How does a small antibody domain grip a surface that is greasy in one spot and acidic right beside it? That is the problem this site poses. The target is a DUF6894 domain-containing protein from Alphaproteobacteria. The binder is a nanobody, a single antibody domain that makes contact mainly through three loops, CDR1, CDR2 and CDR3.

Target sequence: MPRYYFDAYDQSDLTRDEEGIHCDLRSEIQERAIDALPDMARDALPNGPNHDFRIQVRDESDRVVFRATLTLTSEWFEGGPAR

Starting binder sequence: EVQLQASGGGLVQAGGSLRLSCAASGRTPLIGDMAWFRQAPGKEREFVTAIEKRGGDTSYTDSVKGRFTISRDNAKNTVYLEMNSLKPEDTAVYYCATRSLFQYGPLEEEEAYNYWGQGTQVTVSS

Modelled complex:
């Protein structure tokens, strides 16, 4: 069974997956990578007006086969509380 | 690499209580579900309880249901085990373990846990 490695980026902070998991289907890889993004956001936010999370999936040859990105942007308009 | 440090073990009389804790450090953004296993002298290591990162669902082996309670603090990457109504057969080294955020499947499956603490001794005297 092929093994895939799910690297997590919190902004520029990389957590490299050294263990990997066995996946047989594209849908398994896709679901697990995407499902991790809300968890990362729950753990890290709020933290500034803009924040990127990314899961990048590698095969056993270190080739990237899938990537998913979750992006937060936020801004103030006039009429909000001062400072 | 994830490092797990378990603590809180000790000697207690039957009917007593202990609270174990296990803090994870290292590659903590990838920490998923956390579990406790135990190994009594001369026996195989066995599943005790686990708690999911997502939603906090728990699983308990039958012999500890109603007496042990698992909980976790995701901000601290720490899992706790409240052990009440302790019995001599609970005597064992208790190990905390964690599996990848990307690992699915039954919580009691020992082979899915990649990172293990050193263990803490719990001894229950009659």
């Amino acid at each position: 069974m092929p093994r895939y490695y799910f690297d997590a980026y919190d902004q520029s902070d990389l957590t490299r997956d050294e263990e990997g998991i066995h996946c047989d289907l594209r849908s398994e890889i896709q679901e697990r990578a995407i499902d991790a993004l809300p968890d990362m956001a729950r753990d890290a936010l709020p933290n500034g007006p803009n924040h990127d999370f990314r899961i990048q999936v590698r095969d056993e040859s270190d080739r990237v086969v899938f990537r998913a990105t979750l992006t937060l942007t936020s801004e103030w308009f006039e009429g909000g509380p001062a400072r | 690499e994830v490092q797990l440090q378990a603590s809180g073990g000790g000697l207690v009389q039957a009917g007593g209580s202990l609270r174990l804790s296990c803090a994870a450090s290292g590659r903590t953004p990838l920490i998923g579900d956390m579990a406790w296993f135990r190994q009594a002298p001369g026996k195989e290591r066995e599943f005790v309880t686990a708690i999911e990162k997502r939603g906090g669902d728990t699983s308990y082996t039958d012999s500890v249901k109603g007496r042990f309670t698992i909980s976790r603090d995701n901000a601290k990457n720490t899992v706790y085990l409240e052990m009440n109504s302790l019995k001599p057969e609970d005597t064992a080294v208790y190990y905390c373990a964690t599996r990848s955020l990307f690992q699915y499947g039954p919580l009691e499956e020992e082979e899915a846990y990649n990172y293990w603490g050193q263990g803490t001794q719990v001894t229950v005297s009659s």

Numbers simply count along each chain, not along an antibody scheme. On the target, Phe6, Ala8, Ala36, Met40 and Ile55 offer nonpolar surface. Close by, the helical residues Asp35, Asp39 and Asp43 bring negative charge, and Arg32 brings a positive one. Thr15, Glu19 and Ile21 complete the site. A binder has to cover the greasy part and still find partners for the charges.

Computation, not experiment, stands behind every structure and every verdict on binding here. Each mutant is compared with the best design so far, the reference, and takes its place only if it is predicted to do better.

## L101M + F102W

We start in CDR3. In the starting design, our first reference, the binder's Leu101 packs on target Ala36 and Asp39. Its neighbour Phe102 packs on target Phe6, Ala36 and Ile55, and its backbone hydrogen-bonds to target Arg32. Both replacements stay nonpolar, but Trp is larger than Phe.

My guess is that L101M + F102W plainly weakens the predicted binding, so the reference stays. The model places neither new side chain reliably, so we can't read new contacts. Perhaps Trp is simply too big for the space Phe102 fills.

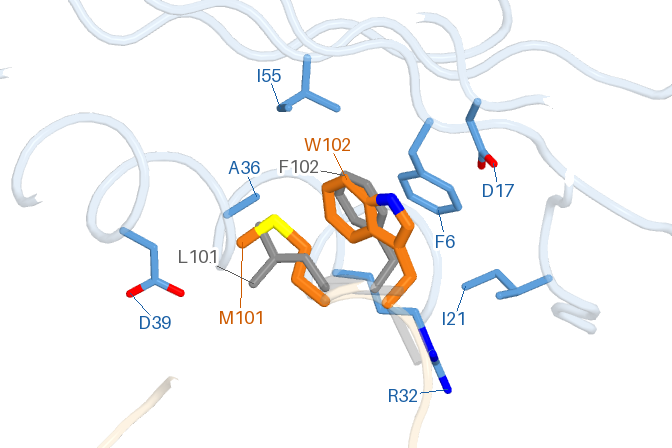
L101M and F102W near target Phe6, Ala36, Asp39 and Ile55, with the old side chains in gray, the new ones in orange and the target's residues in blue. Each close-up shows one of several predicted models, with close polar atoms joined by dashes; the text counts only contacts that most of the models share.

## F102I + Y104P + Y115D

Phe102 changes again, now to a smaller, non-aromatic residue. The binder's Tyr104 packs on target Arg32 and hydrogen-bonds to target Asp35. Tyr115 only grazes target Glu19.

Under F102I + Y104P + Y115D, the interface with the target is predicted to become weaker, and the reference stays. Again the new side chains have no trustworthy position. One likely factor is that Pro has no polar side-chain group to replace Tyr104's hydrogen bond, though three changes share the result.

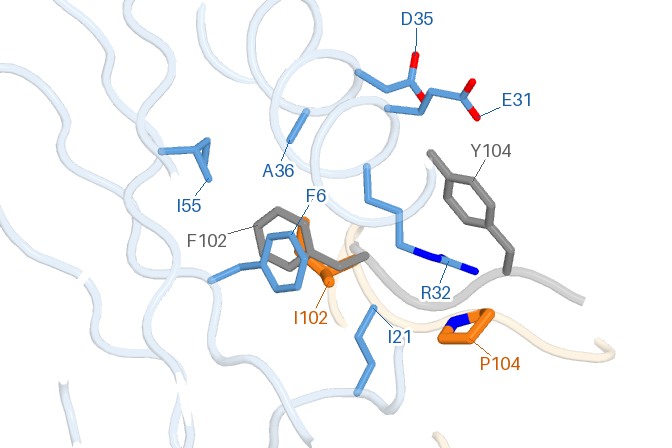
F102I and Y104P, with target Phe6, Arg32, Asp35, Ala36 and Ile55 among the residues drawn.

## L30T + Y104R + N114H

The binder's Leu30, in CDR1, packs on target Ala8, Thr15 and Asp17. Tyr104 we have just met. Asn114, late in CDR3, packs on target Glu19.

With L30T + Y104R + N114H, the binder is predicted to hold the target more firmly, and this mutant becomes the reference. Thr30 keeps only Thr15. Arg104 still packs on Arg32 and now forms a salt bridge with Asp35, while His114 stays on Glu19. Elsewhere, the binder's Arg54 trades packing on Asp35 for a salt bridge with it, and Phe102 and Gln103 both reach target Ile21. A positive Arg104 facing a negative Asp35 probably helps, but the three replacements arrive together.

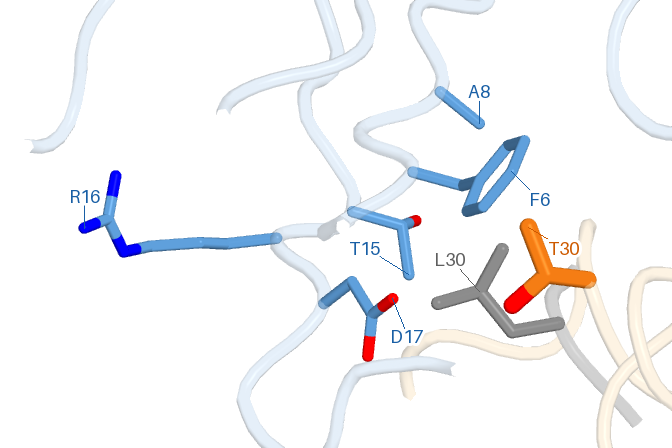
L30T, with target Phe6, Ala8, Thr15 and Asp17 among the residues drawn.

## F102N + Q103W + R104D

In the new reference, Phe102 packs on target Phe6, Ile21, Ala36 and Ile55 and keeps its backbone hydrogen bond to Arg32. Gln103 packs on Ile21. Arg104 has its salt bridge with Asp35 and its packing on Arg32.

My guess is that F102N + Q103W + R104D weakens binding, and the predicted loss is large. The reference stays. None of the three new side chains can be located with confidence. Asp104 would set a negative charge near target Asp35, which may be part of the trouble.

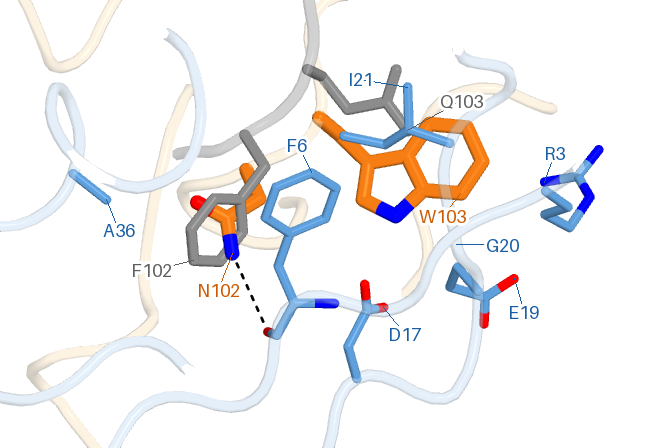
F102N and Q103W, with target Phe6, Glu19, Ile21 and Ala36 among the residues drawn.

## R54M + F102V + Q103D

Now CDR2 joins in. The binder's Arg54 forms salt bridges with target Asp35 and Asp39, and its side chain also hydrogen-bonds to the backbone of Asp35. Phe102 and Gln103 sit as before.

Under R54M + F102V + Q103D, the interface with the target is predicted to become much weaker, and the reference is kept. The new contacts are too uncertain to describe. Met carries no charge to pair with those two acids, which plausibly costs something, but we can't separate it from the changes at 102 and 103.

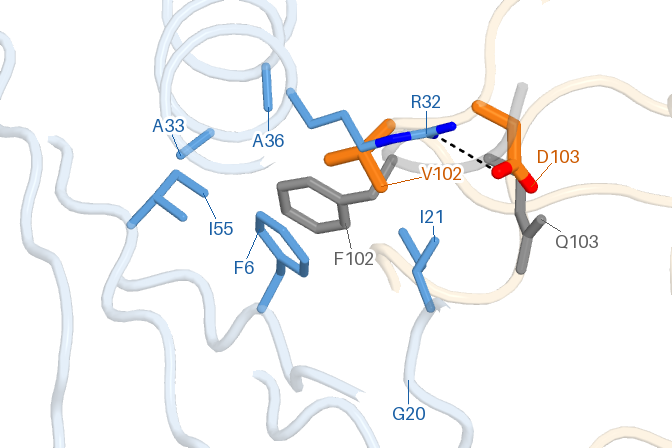
F102V and Q103D, with target Phe6, Ile21, Ala36 and Ile55 among the residues drawn.

## R54K + L101A + F102L

This mutant keeps a positive charge at 54, where Arg pairs with target Asp35 and Asp39. It trims Leu101, which packs on Ala36 and Asp39, and swaps Phe102 for a nonpolar residue without the ring.

With R54K + L101A + F102L, the binder is predicted to hold the target far less firmly, so the reference doesn't move. No reliable placement comes back for the new residues. The small Ala101 probably covers less surface than Leu. Whatever Lys54 contributes, it doesn't rescue the combination.

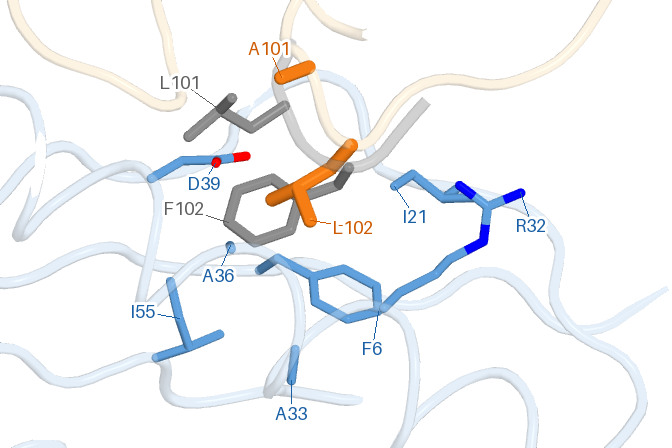
L101A and F102L, with target Phe6, Ala36, Asp39 and Ile55 among the residues drawn.

## K53D + F102N

The binder's Lys53, in CDR2, forms a salt bridge with target Asp43. Phe102 still covers Phe6, Ile21, Ala36 and Ile55. One replacement reverses a charge, and the other puts a polar residue on a nonpolar patch.

My guess is that K53D + F102N weakens binding, again by a large predicted margin. The reference stays. The model doesn't settle on a position for either residue. Asp53 would face target Asp43 with like charge, a reasonable suspect, though Asn102 may matter as much.

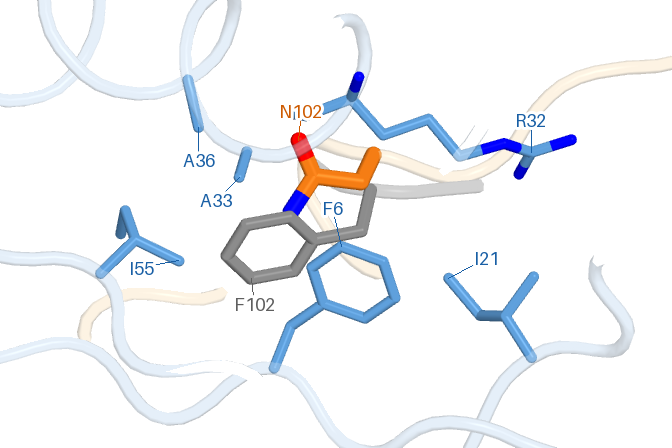
F102N, laid onto the earlier design's pose, with target Phe6, Ile21, Ala36 and Ile55 among the residues drawn.

## P29L + Y115N

Back to CDR1. The binder's Pro29 makes only slight contact with target Thr15 and Met40, and Tyr115 only brushes Glu19.

Under P29L + Y115N, the interface with the target is predicted to become stronger, and this mutant is the new reference. Leu29 now packs on target Ala8, Asp10 and Met40, while Asn115 has no steady contact. The larger nonpolar Leu likely covers more of the greasy surface, although nothing here tests it apart from Y115N.

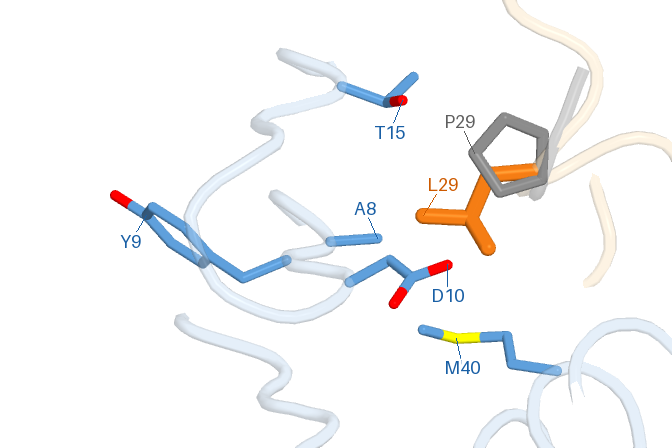
P29L, with target Ala8, Asp10, Thr15 and Met40 among the residues drawn.

## R27I + L29Y

The side chain of the binder's Arg27 hydrogen-bonds to the backbone of target Leu14. Leu29 has its contacts with Ala8, Asp10 and Met40.

With R27I + L29Y, the binder is predicted to hold the target much less firmly, and the reference stays. Ile27 packs on target Thr15 instead. Tyr29 keeps Ala8 and Asp10 but loses Met40. Ile has no polar group to replace Arg27's hydrogen bond, which may explain part of the loss.

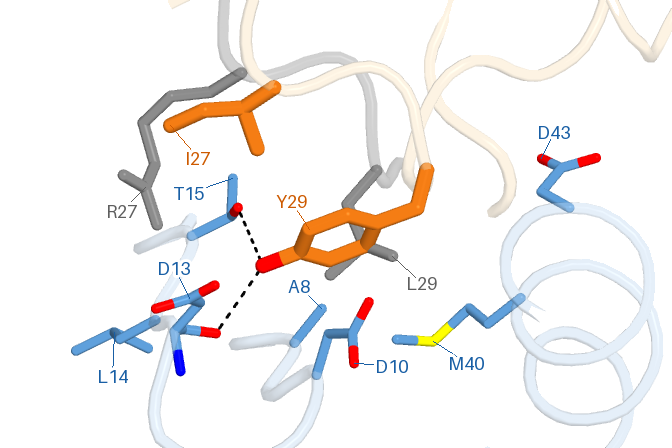
R27I and L29Y, with target Ala8, Asp10, Leu14, Thr15 and Met40 among the residues drawn.

## D57R + E108D + E110R

Asp57 lies in CDR2, Glu108 and Glu110 in CDR3. None has a steady contact with the target. Two of the replacements reverse a charge outright.

My guess is that D57R + E108D + E110R leaves binding about unchanged, as predicted, and the reference is retained. The new residues don't settle against the target either. That fits positions lying outside the working interface.

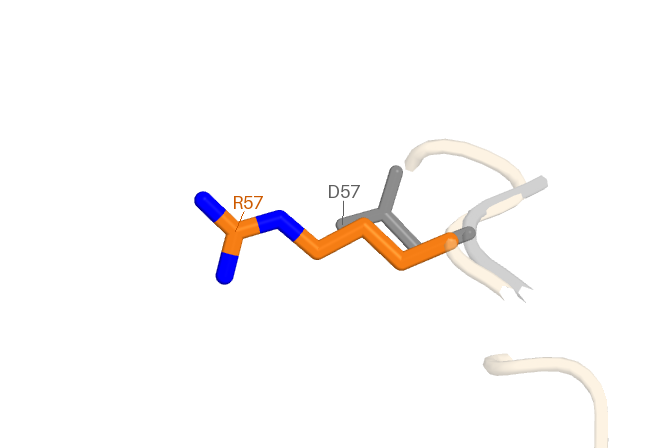
D57R, with no target residue close enough to be drawn.

## T30V + R54N + F102D

In the current reference, the binder's Thr30 packs on target Thr15, and Arg54 has a salt bridge with Asp39. Phe102 keeps its nonpolar contacts and its backbone hydrogen bond to Arg32.

Under T30V + R54N + F102D, the interface with the target is predicted to become far weaker. The reference stays, and the replacements' positions are too doubtful to interpret. A charged Asp is a poor match for the nonpolar surface under Phe102, so that is one likely contributor among three.

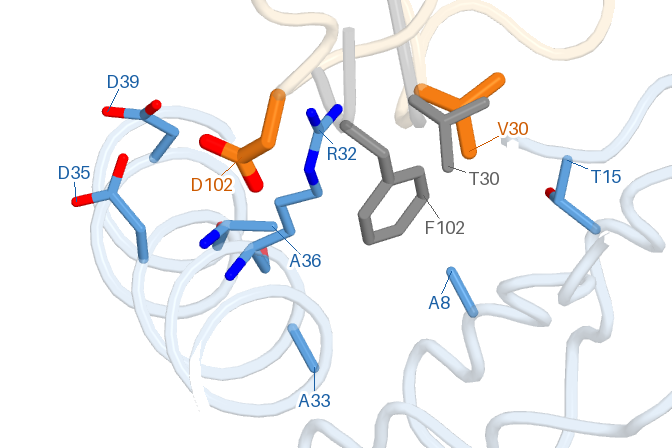
T30V and F102D, laid onto the earlier design's pose, with target Thr15, Arg32, Ala36 and Asp39 among the residues drawn.

## T30S + R104I

Thr30 packs on target Thr15. Arg104 packs on Arg32 and forms its salt bridge with Asp35. Ser is a smaller relative of Thr, while Ile removes Arg's charge.

With T30S + R104I, the binder is predicted to hold the target much less firmly, and the reference remains. Ser30 just skims Thr15. Ile104 still packs on Arg32, but the salt bridge to Asp35 is gone. Leu29 does gain packing on Thr15. Leaving Asp35 without that positive partner is a plausible cost.

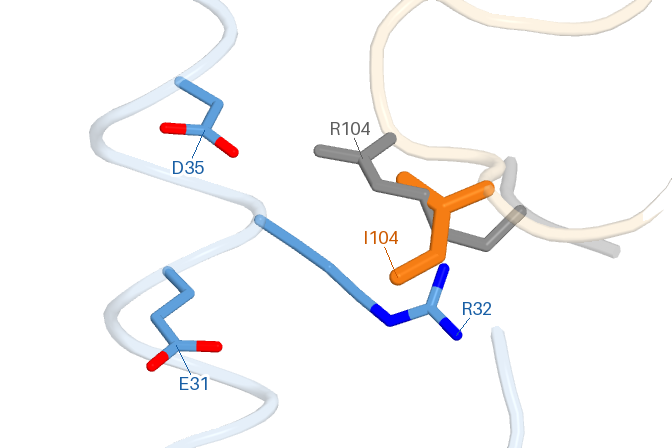
R104I, with target Glu31, Arg32 and Asp35.

## I31V + E52S + G56D

Ile31 is in CDR1, and Glu52 and Gly56 are in CDR2. In the reference, none of them touches the target steadily.

My guess is that I31V + E52S + G56D strengthens binding, and since the prediction is better, this mutant becomes the reference. The new residues make no steady contact themselves. The one recorded gain is at the neighbouring Lys53, which now also packs on target Asp39. That is too little to explain the result, so the cause stays open.

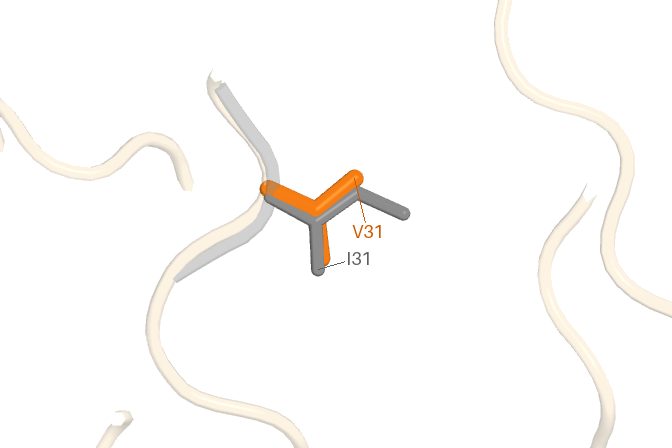
I31V, with no target residue close enough to be drawn.

## R27Y + L29I + R104K

In this reference, Arg27 only skims target Leu14 and Thr15. Leu29 packs on Ala8, Asp10, Thr15 and Met40. Arg104 keeps Arg32 and its salt bridge with Asp35.

Under R27Y + L29I + R104K, the interface with the target is predicted to become much weaker, and the reference stays. Tyr27 touches Thr15 lightly. Ile29 keeps only Met40. Lys104 packs on Arg32 and Asp35 and retains the salt bridge. The contacts shrink most at 29, so poorer coverage there is a fair inference.

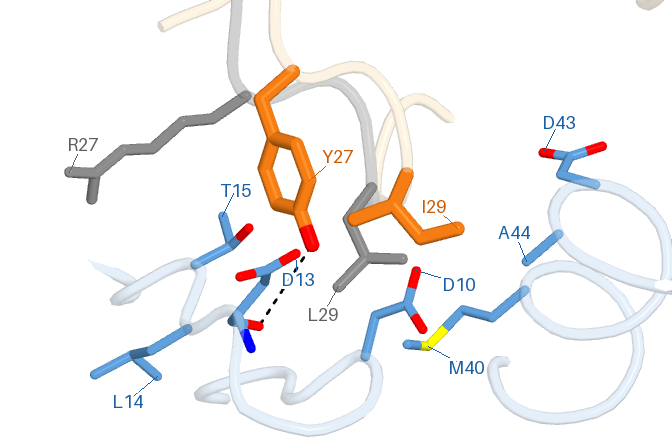
R27Y and L29I, with target Asp10, Leu14, Thr15 and Met40 among the residues drawn.

## L29R + R54E + S100P

Leu29 holds its four target contacts. Arg54 now has only a light touch on Asp39, and the binder's Ser100, in CDR3, a light touch on Ile21.

With L29R + R54E + S100P, the binder is predicted to hold the target far less firmly. The reference is unchanged, and the model gives no dependable view of the new side chains. Glu54 would bring negative charge towards target Asp39, which may hurt, but the other two replacements could matter too.

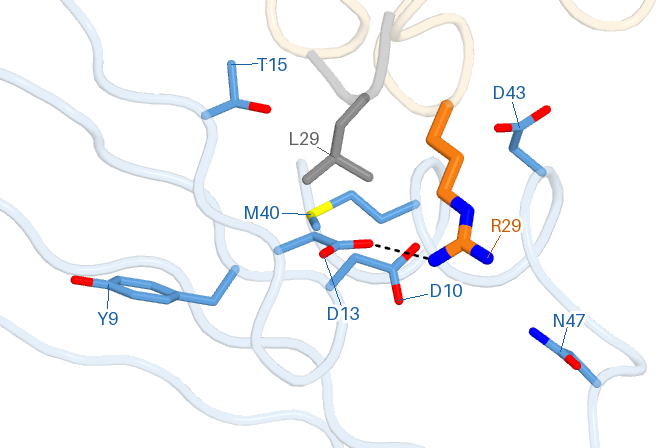
L29R, with target Asp10, Thr15, Met40 and Asp43 among the residues drawn.

## T30L + L101F

Thr30 packs on target Thr15, and Leu101 on Ala36 and Asp39. Both replacements are bulkier and nonpolar.

My guess is that T30L + L101F weakens binding, with a large predicted drop, so the reference stays. Yet both new residues gain contacts: Leu30 adds Asp17 and Phe101 adds Asp35. His114 also gains a hydrogen bond to Glu19. Against that, Leu29 loses Asp10, Lys53 loses its packing on Asp39, Phe102 swaps Ala33 for Arg32, and Arg104 comes close to the like-charged Arg32. The extra bulk may be disturbing its neighbours.

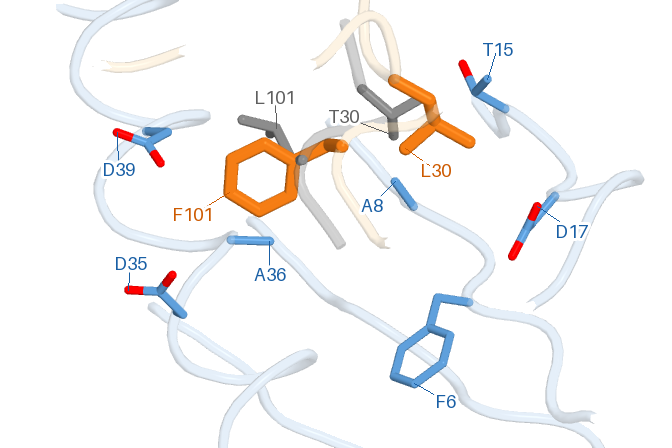
T30L and L101F, with target Thr15, Asp17, Asp35, Ala36 and Asp39 among the residues drawn.

## R27K + S100N + F102I

Arg27 and Ser100 make only light contact, with Leu14 and Thr15 and with Ile21. Phe102 packs on target Phe6, Ala33, Ala36 and Ile55, with its backbone bonded to Arg32.

Under R27K + S100N + F102I, the interface with the target is predicted to become weaker, and the reference stays. Lys27 gains a salt bridge with Asp13 and a hydrogen bond to the backbone of Leu14. Asn100 shifts to a faint touch on Asp17. Ile102 keeps Phe6 and the backbone bond and picks up Ile21, but loses Ala33, Ala36 and Ile55. Leu101 lets go of Asp39, and Arg104 nears Arg32. Ile is smaller than Phe and probably fills the patch less well.

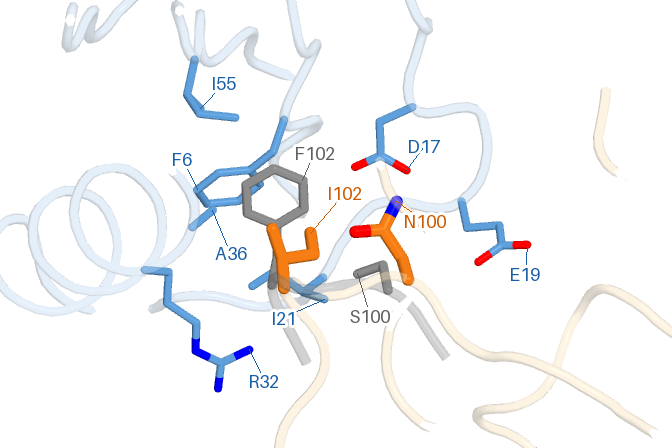
S100N and F102I, with target Phe6, Asp17, Ile21, Ala36 and Ile55 among the residues drawn.

## Q103E + E111S

The binder's Gln103 packs on target Ile21. Glu111 has no steady contact.

With Q103E + E111S, the binder is predicted to hold the target about as firmly as before, and the reference stays. Glu103 still packs on Ile21, and Ser111 remains out of contact. Gln and Glu are nearly the same size, which may be why that packing survives.

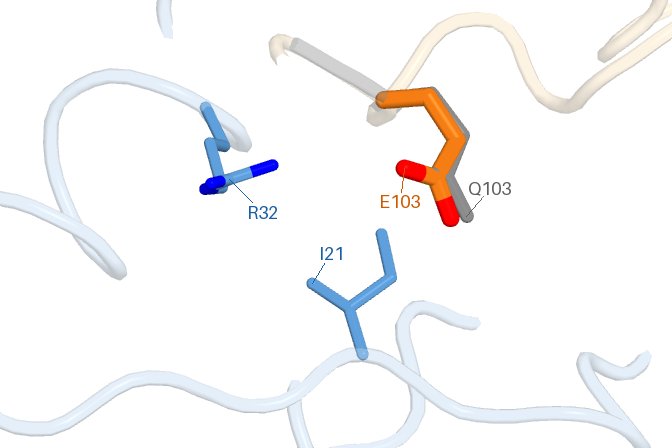
Q103E, with target Ile21 and Arg32.

## R54N + L101V + F102T

Arg54 touches Asp39 lightly, Leu101 packs on Ala36 and Asp39, and Phe102 has its usual nonpolar patch. All three replacements are smaller.

My guess is that R54N + L101V + F102T weakens binding, and the predicted loss is large. The reference stands. No position for the new residues is firm enough to discuss. Thr is smaller and more polar than Phe, so the patch is probably covered less well.

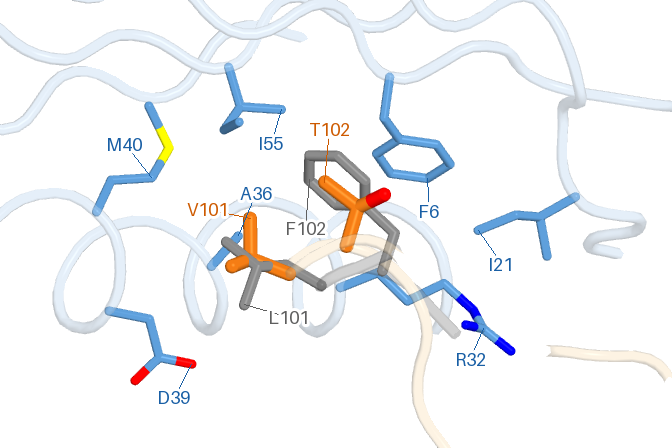
L101V and F102T, with target Phe6, Ala36, Asp39 and Ile55 among the residues drawn.

## What this target wants

The best design overall is the mutant that introduced I31V + E52S + G56D, on top of the replacements already carried forward. It is predicted to bind far better than the starting design, though the model is only moderately confident in its interface.

Final binder sequence: EVQLQASGGGLVQAGGSLRLSCAASGRTLTVGDMAWFRQAPGKEREFVTAISKRGDDTSYTDSVKGRFTISRDNAKNTVYLEMNSLKPEDTAVYYCATRSLFQRGPLEEEEAYHNWGQGTQVTVSS

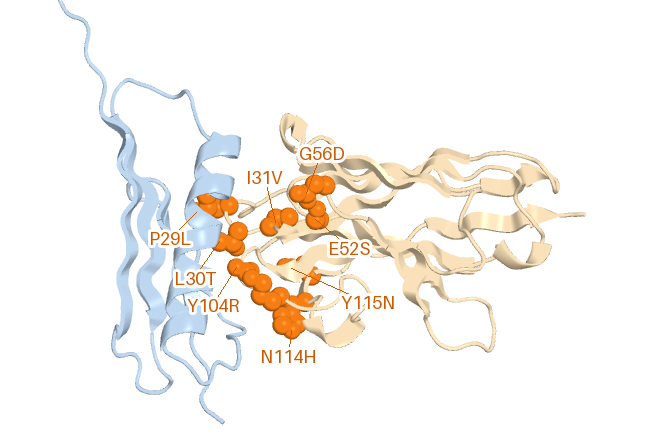
The whole final complex, with the target in pale blue, the binder in pale orange, and the side chains that differ from the start as orange spheres.

The predictions favor Phe at 102, over target Phe6, Ala33, Ala36 and Ile55. Trp, Ile, Leu, Val, Asn, Asp and Thr all appear there in weaker mutants, always with other changes. Beside it, Leu suits 101: Met, Ala, Val and Phe all come with losses. Leu also looks best at 29, where Tyr, Ile and Arg fare worse in combination.

Against the acids, the predictions favor Arg at 104, facing Asp35, and Lys at 53, facing Asp43. Lys at 104 keeps the salt bridge, yet its mutant is much weaker, so charge may not be enough, or the fault may lie with its companions. Arg54 is worth keeping, since every mutant that changes it does far worse, but its contact in the final model is slight.

Thr at 30 and His at 114 sit on Thr15 and Glu19 in the best design, without being tested alone. Position 103 seems to accept Gln or Glu over Ile21. What to avoid is negative charge facing the target's acids, and small or polar side chains on the greasy patch. Positions 57, 108 and 110 look free to vary, while 31, 52 and 56 are a reminder that a predicted gain can come without any new contact of their own.